Editing an antibody Fv against a PhnB-like domain-containing protein

The starting design is an antibody Fv that sits with its light chain across helices and strands of the target, a PhnB-like domain-containing protein from Actinomycetes, and its heavy chain at one edge. All structures and effects described here come from computation rather than experiment.

Target sequence, possibly a single domain: MSFLVSCTDQDEVDYYWSRLTDGGQESQCGWCKDRYGLSWQIVPERLFELLTDPEPARAVAATKAMRGMRKIVIADLEEAVGQV

Starting design: VH: EVQLQESGPSLVKPSQTLSLTCSVTGDSRKDEYWSWIRKFPGNKLEYMGYIDNEGDTYYHPSLKSRISITRDTSKNQHYLQLSSVTTEDTATYYCANEGGRYWGEGTLVTVSA VL: DIVLTQSPATLSVTPGDSVSLSCRASQSIFFFLHWYQQKSHESPRLLIKYLFLRESGIPSRFSGSGSGTDFTLSINSVETEDFGMYFCQQNFDLPYTFGGGTKLEIK

Structure prediction before any mutation:
């Protein structure tokens, strides 16, 4: 069982990430487990926009950048997409 | 409305090279990544590989010594070559974009003597 | 290779029923899980990408959920057009792999 937290900005991502990983465990691609073993996905709305970008090279760049992350960092996604 | 269509021989002899063409029509982007997927008898799907917008390729490790994917952007086509085929390569072959929204109709290739 | 195991192999239902199709990964693939439909004599059709995102033109009765290793495709109120094969697919790690499929058939 896992829960999706959709965030509007990086402050919200940072807030939920820090709170849920306190006593828990970080994972990859915006996933984490809390201290009770429940799985969460902490993802900004911007991530979904980039993953579905109509230009394939931009969507692929976002995907590659996300694979290298634990907590999702919007600025790093934007940088990766902007280089294409 | 992008449309993909596979073409090539439907029957290939063992030890020969299977060669297929994927023709793309409609509003296709030159920056698109193109994939080949095959479906074996019994509904098993295998992702064979892709070619990206710069011509760089990825190949499934089990096929790496036998597979080649290439493209000709001026013709809006991309190609699959699979050498040294055996009867185990009998399958329906599909081309698709890497994101999986667009697929060709598929073409059955039978490998038999 | 990441193995995707789909269950049940066949699911027989009456139109109007709600159903859930299962896909289990041999390791965490996070939300790199996608669902395809394939009807007889047709090519695969992408339904859900990245676990949650319904592809454009796909009816809202289709939805995806999961825990990183255990995934579900839900169809609320199955329509006659929904019968066919369903495959899950992962693109978290190479080689990309597909599940063995679930056949949704009329009871």
């Amino acid at each position: 069982m896992s829960f999706l937290v959709s965030c509007t900005d990086q402050d919200e991502v940072d807030y939920y990430w820090s709170r849920l990983t306190d006593g828990g465990q970080e994972s990859q691609c915006g996933w984490c487990k809390d201290r009770y073993g429940l799985s969460w996905q902490i993802v900004p709305e911007r991530l979904f926009e980039l993953l579905t970008d109509p230009e394939p090279a931009r969507a692929v760049a976002a995907t590659k950048a996300m694979r290298g992350m634990r907590k999702i960092v919007i600025a790093d996604l934007e940088e990766a997409v902007g280089q294409v | 409305e992008v449309q993909l269509q596979e073409s090539g021989p439907s029957l290939v002899k063992p030890s020969q090279t299977l060669s297929l063409t994927c023709s793309v029509t409609g509003d296709s982007r030159k920056d698109e990544y193109w994939s080949w997927i095959r479906k074996f008898p019994g509904n098993k799907l295998e992702y064979m590989g892709y070619i990206d917008n710069e011509g760089d390729t990825y190949y499934h490790p089990s096929l790496k010594s036998r597979i080649s994917i290439t493209r000709d952007t001026s013709k809006n086509q991309h190609y699959l070559q699979l050498s040294s085929v055996t009867t185990e390569d009998t399958a329906t072959y599909y081309c698709a974009n890497e994101g999986g929204r667009y697929w060709g109709e598929g073409t059955l290739v039978t490998v038999s003597a | 290779d990441i193995v995707l195991t789909q269950s049940p192999a066949t699911l027989s239902v009456t139109p109007g029923d709600s159903v859930s199709l299962s896909c289990r990964a041999s390791q965490s693939i996070f939300f790199f899980l996608h669902w395809y439909q394939q009807k007889s004599h047709e090519s695969p059709r992408l339904l859900i990408k990245y676990l949650f995102l319904r592809e454009s033109g796909i009816p809202s009765r289709f939805s995806g959920s999961g825990s990183g290793t255990d995934f579900t495709l839900s169809i609320n109120s199955v329509e006659t057009e929904d019968f066919g094969m369903y495959f899950c697919q992962q693109n978290f790690d190479l080689p990309y792999t597909f599940g063995g499929g679930t056949k949704l058939e009329i009871k």

Numbering runs sequentially along each chain, not by an antibody scheme. In light-chain CDR1, Phe30 lies against target Gln28, Cys29 and Trp31, while Phe31 and Phe32 together cover target Leu47, Leu51, Thr63 and Met66. Light-chain Tyr50, Phe52 and Leu53 meet target Leu51, Leu4 and Phe48, respectively. Heavy-chain Arg29 forms a salt bridge with target Glu55, and heavy-chain Tyr33 rests on target Val60.

What does light-chain p.Phe30Met do to this arrangement?

Result: The mutant ranks worse and is set aside. Methionine keeps target Trp31 but loses Gln28 and Cys29. Light-chain Gly66 and Ser67 also let go of target Ser2 and Met1, so the cost may not be purely local.

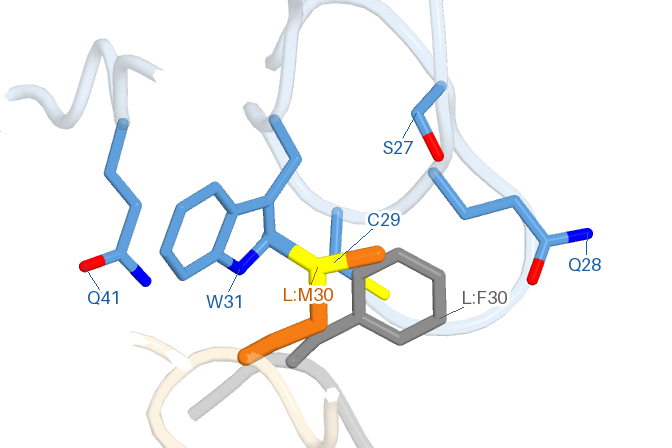
Light-chain p.Phe30Met near target Gln28, Cys29 and Trp31, with the old side chain in gray, the new one in orange and target residues in blue. Only one of the repeated predictions is pictured each time, with dashes for its possible hydrogen bonds; the description keeps to bonds found in a majority of the models.

How does light-chain p.Phe30Trp/p.Phe32Asn/p.Leu53Ile fare?

Result: It comes out far behind in the prediction and is dropped. The complex cannot be modelled reliably, so there are no new contacts to read. Trading the ring that covered target Thr63 and Met66 for a small polar amide could be costly, but no edit is isolated.

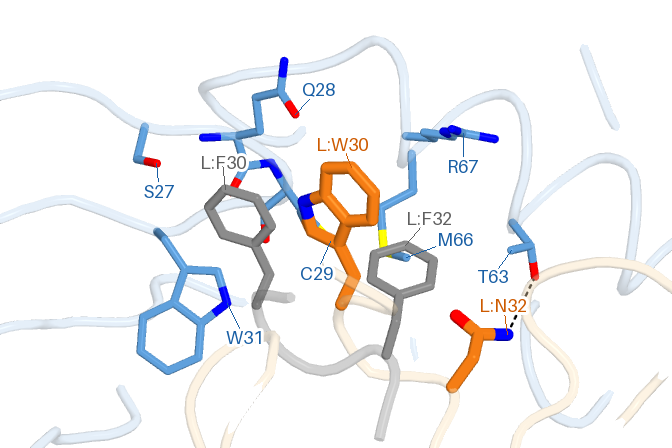
Light-chain p.Phe30Trp/p.Phe32Asn with target Cys29, Trp31, Thr63 and Met66.

What follows from light-chain p.Leu51Met/p.Phe92Trp, in CDR2 and CDR3?

Result: The pair ranks better and becomes the working design. Where Phe92 only grazed target Cys29 and Arg67, the broader tryptophan lies against both, with a backbone hydrogen bond to Arg67. Met51 brushes target Gln41, where leucine had no lasting partner, and light-chain Tyr50 gains target Thr52. Trp92 shows the clearer change, though the credit belongs to the pair.

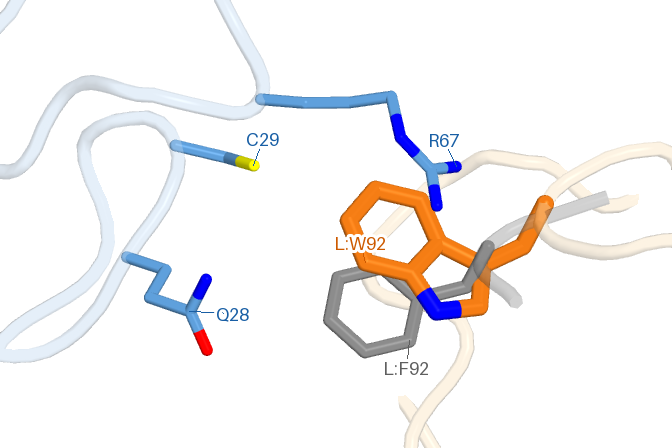
Light-chain p.Phe92Trp with target Gln28, Cys29 and Arg67.

What happens when heavy-chain p.Glu32Phe joins light-chain p.Met51Asn/p.Leu53His?

Result: The combination is predicted to be deleterious and is not kept. Heavy-chain Phe32 reaches target Ala57 and Val60, whereas glutamate only skimmed Pro56, but neighbouring Tyr33 loses Val60. In the light chain, Asn51 drifts from target Gln41, His53 exchanges target Phe48 for Thr52, and Phe31 loses target Trp31. The lost hydrophobic contacts may outweigh the gains, which include a hydrogen bond from light-chain Ser67 to target Ser2.

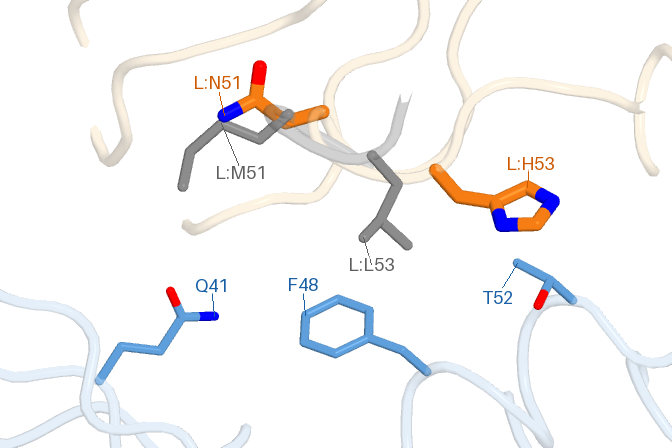
Light-chain p.Met51Asn/p.Leu53His with target Gln41, Phe48 and Thr52.

How does the working design respond to light-chain p.Phe30His/p.Trp92Glu?

Result: It ranks far worse, and both edits are discarded. No dependable placement on the target emerges. Glutamate might seem a natural partner for target Arg67, but the pair replaces both hydrophobic rings around target Cys29 with more polar groups, which may explain the loss.

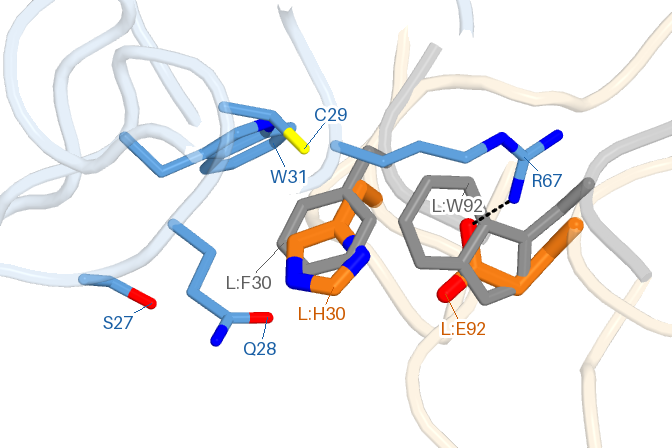
Light-chain p.Phe30His/p.Trp92Glu with target Cys29, Trp31 and Arg67.

What is the effect of p.Tyr33Trp in heavy-chain CDR1?

Result: This mutant comes out far ahead in the prediction and is carried forward. Tyrosine contacted only target Val60, while tryptophan spans Pro56, Ala57 and Val60. These small nonpolar residues at the start of a helix probably offer a surface that the wider ring covers more fully.

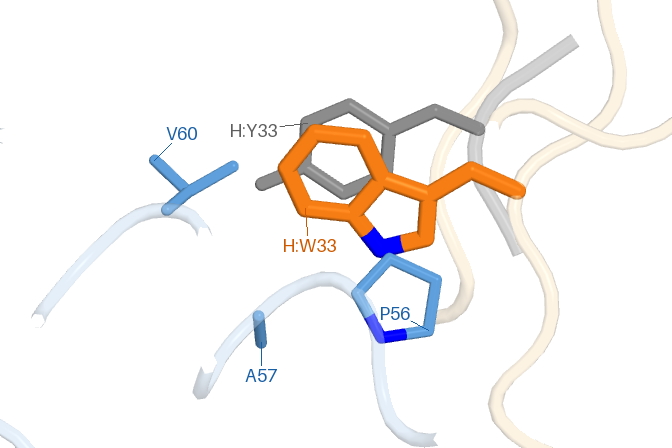
Heavy-chain p.Tyr33Trp with target Pro56, Ala57 and Val60.

Where does p.Tyr50Lys in light-chain CDR2 leave the design?

Result: It ranks far worse, so tyrosine stays. The ring lay across target Phe48, Leu51 and Thr52, and the residue hydrogen-bonded to the Leu51 backbone. Lysine retains only contact with that leucine, and light-chain Phe31, Lys49 and Phe52 lose target Leu47, Thr52 and Leu4, respectively. A flexible, charged side chain seems a poor substitute on this largely hydrophobic helix.

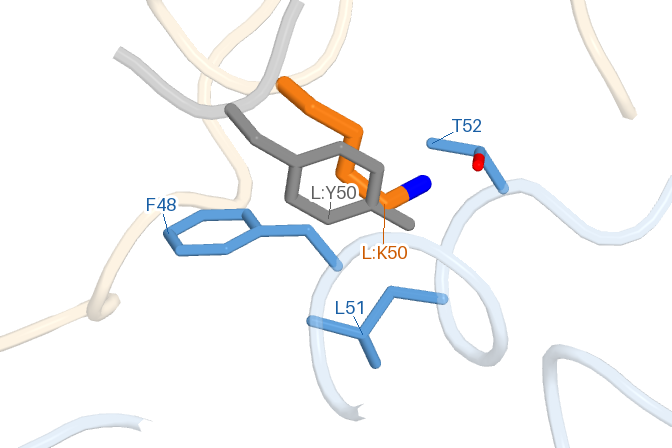
Light-chain p.Tyr50Lys with target Phe48, Leu51 and Thr52.

What does p.Glu98Tyr in heavy-chain CDR3 change?

Result: The edit is predicted to be beneficial and enters the working design. Glutamate hardly reached target Pro56, but tyrosine settles against Pro56 and Val60, on the same patch as heavy-chain Trp33. An aromatic face plausibly suits these nonpolar residues better than a carboxylate does.

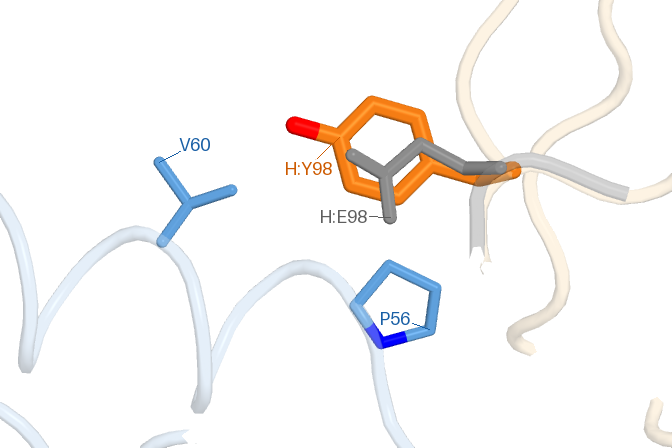
Heavy-chain p.Glu98Tyr with target Pro56 and Val60.

How does p.Arg29Ile in heavy-chain CDR1 compare?

Result: It is predicted to be neutral and is not adopted. By now Arg29 rests on target Pro54 rather than pairing with Glu55, and isoleucine makes the same contact. Heavy-chain Asp31 loses its contact with target Glu55 at no evident cost.

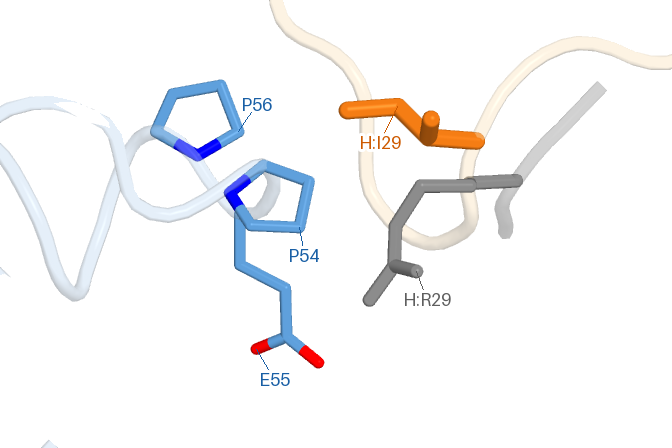
Heavy-chain p.Arg29Ile with target Pro54, Glu55 and Pro56.

What comes of light-chain p.Phe30Val?

Result: The mutant ranks about the same, and the working design is unchanged. Valine holds target Cys29 but gives up Gln28 and Trp31, while light-chain Trp92 picks up target Thr63. The ring thus appears dispensable here, and losing Gln28 is unlikely by itself to explain the earlier methionine result.

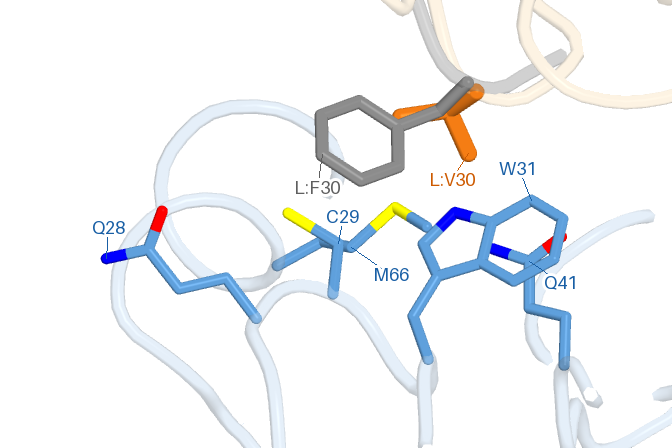
Light-chain p.Phe30Val with target Gln28, Cys29 and Trp31.

And what of heavy-chain p.Arg29Leu?

Result: It comes out level in the prediction, and arginine remains. Leucine does not maintain the contact with target Pro54 or find another. Together with the isoleucine mutant, this suggests that the position now contributes little.

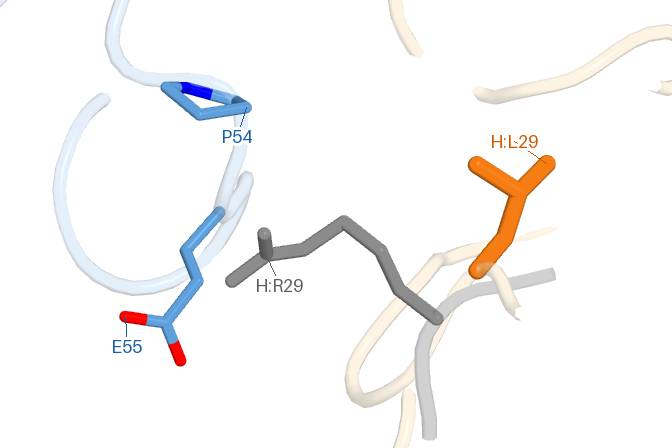
Heavy-chain p.Arg29Leu with target Pro54 and Glu55.

What happens with heavy-chain p.Trp33Arg plus light-chain p.Tyr50Gln?

Result: The mutant is predicted to be strongly deleterious and is dropped. Arg33 abandons target Pro56, Ala57 and Val60. Gln50 only grazes target Leu51 and Thr52, losing Phe48 and the hydrogen bond, while light-chain Phe31 and Phe32 lose target Leu47 and Leu51, respectively. The blame cannot be divided, but the single edits at both positions also favor large aromatics.

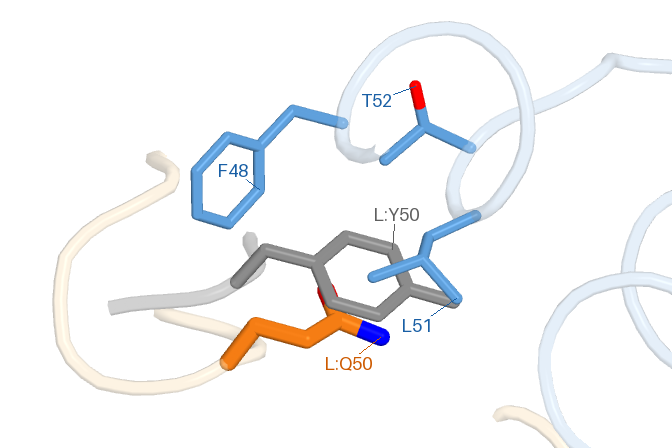
Light-chain p.Tyr50Gln with target Phe48, Leu51 and Thr52.

How does heavy-chain p.Tyr98His perform?

Result: It ranks about the same, and tyrosine is retained. Histidine touches target Pro56 and Val60 only lightly, so the contacts do not explain the tie. Perhaps tyrosine's earlier gain came partly from removing glutamate's charge, a benefit histidine would share.

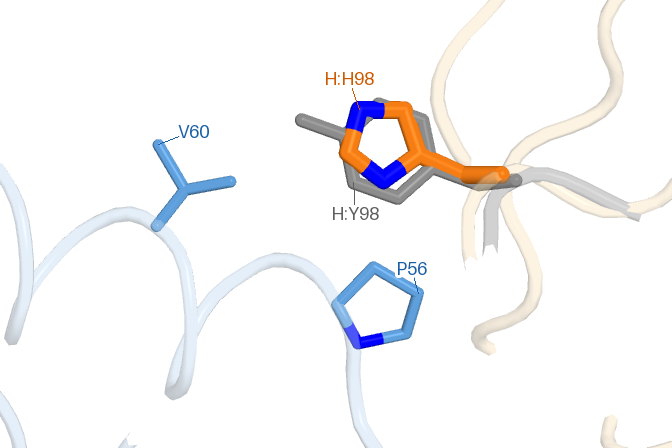
Heavy-chain p.Tyr98His with target Pro56 and Val60.

What does light-chain p.Phe30Thr/p.Phe52Trp/p.Asp93Tyr do across the three CDRs?

Result: It comes out ahead in the prediction, and all three edits are kept. Phe52 contacted only target Phe48 at this stage; Trp52 adds the strand residues Ser2, Phe3, Leu4 and Trp31, plus a hydrogen bond to Gln41. Thr30 keeps only target Cys29, and Tyr93 gives up a salt bridge with target Arg67 without finding a partner. Light-chain Met51 gains target Trp31, and Gly66 regains its hydrogen bond to target Ser2. The tryptophan's reach is a plausible source of the gain, but it is not tested alone.

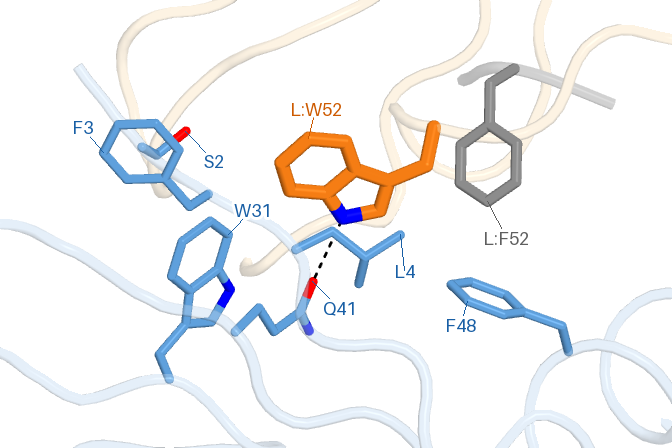
Light-chain p.Phe52Trp with target Ser2, Phe3, Leu4, Trp31, Gln41 and Phe48.

What is the effect of light-chain p.Thr30Leu?

Result: This mutant ranks worse, so threonine stays. Leucine adds target Trp31 to the Cys29 contact, but light-chain Met51 loses Trp31, and light-chain Trp52 loses target Phe3 and its hydrogen bond to Gln41. The longer side chain may compete with its neighbours for space around target Trp31.

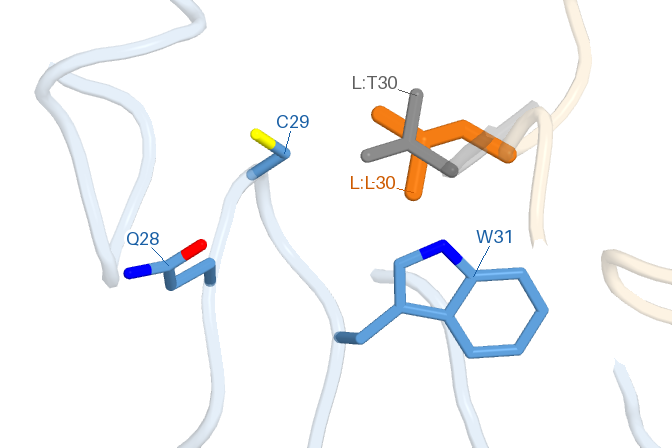
Light-chain p.Thr30Leu with target Gln28, Cys29 and Trp31.

The best design overall carries heavy-chain p.Tyr33Trp/p.Glu98Tyr and light-chain p.Phe30Thr/p.Leu51Met/p.Phe52Trp/p.Phe92Trp/p.Asp93Tyr. It ranks far better than the start, and its interface is predicted with confidence.

Final design: VH: EVQLQESGPSLVKPSQTLSLTCSVTGDSRKDEWWSWIRKFPGNKLEYMGYIDNEGDTYYHPSLKSRISITRDTSKNQHYLQLSSVTTEDTATYYCANYGGRYWGEGTLVTVSA VL: DIVLTQSPATLSVTPGDSVSLSCRASQSITFFLHWYQQKSHESPRLLIKYMWLRESGIPSRFSGSGSGTDFTLSINSVETEDFGMYFCQQNWYLPYTFGGGTKLEIK

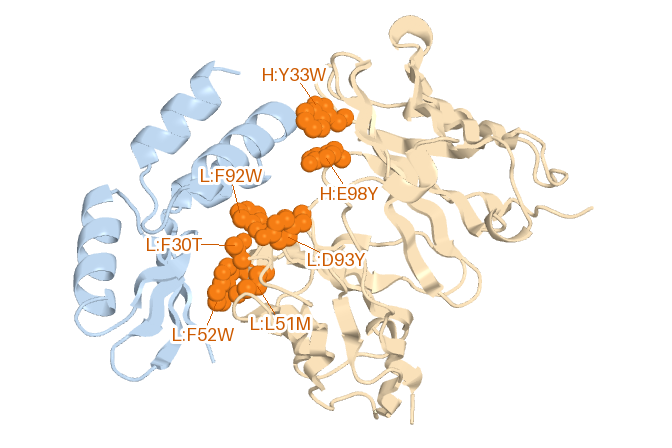
The whole final complex, with the target in pale blue, the binder in pale orange and side chains that differ from the start as orange spheres.

For this target, the predictions favor broad aromatic side chains on nonpolar surfaces. The clearest cases are heavy-chain Trp33 over target Pro56, Ala57 and Val60, and light-chain Tyr50 along target Leu51 and Thr52. Heavy-chain position 98 does better with tyrosine than glutamate and tolerates histidine. With support only from combined edits, the predictions also favor light-chain Trp52 between the target's strands and Phe48, and light-chain Trp92 against target Cys29 and Arg67. Light-chain Phe31 and Phe32 cover target Leu51 and Met66 in the final model.

Light-chain position 30 can be small and branched, like valine or threonine, whereas methionine and leucine fall behind in the designs where they are tried. Heavy-chain position 29 is permissive, and the salt bridges to target Glu55 and Arg67 appear dispensable. The main thing the predictions warn against is replacing the rings at heavy-chain 33 or light-chain 32, 50 and 92 with charged or amide side chains, although only lysine at light-chain 50 shows this in isolation.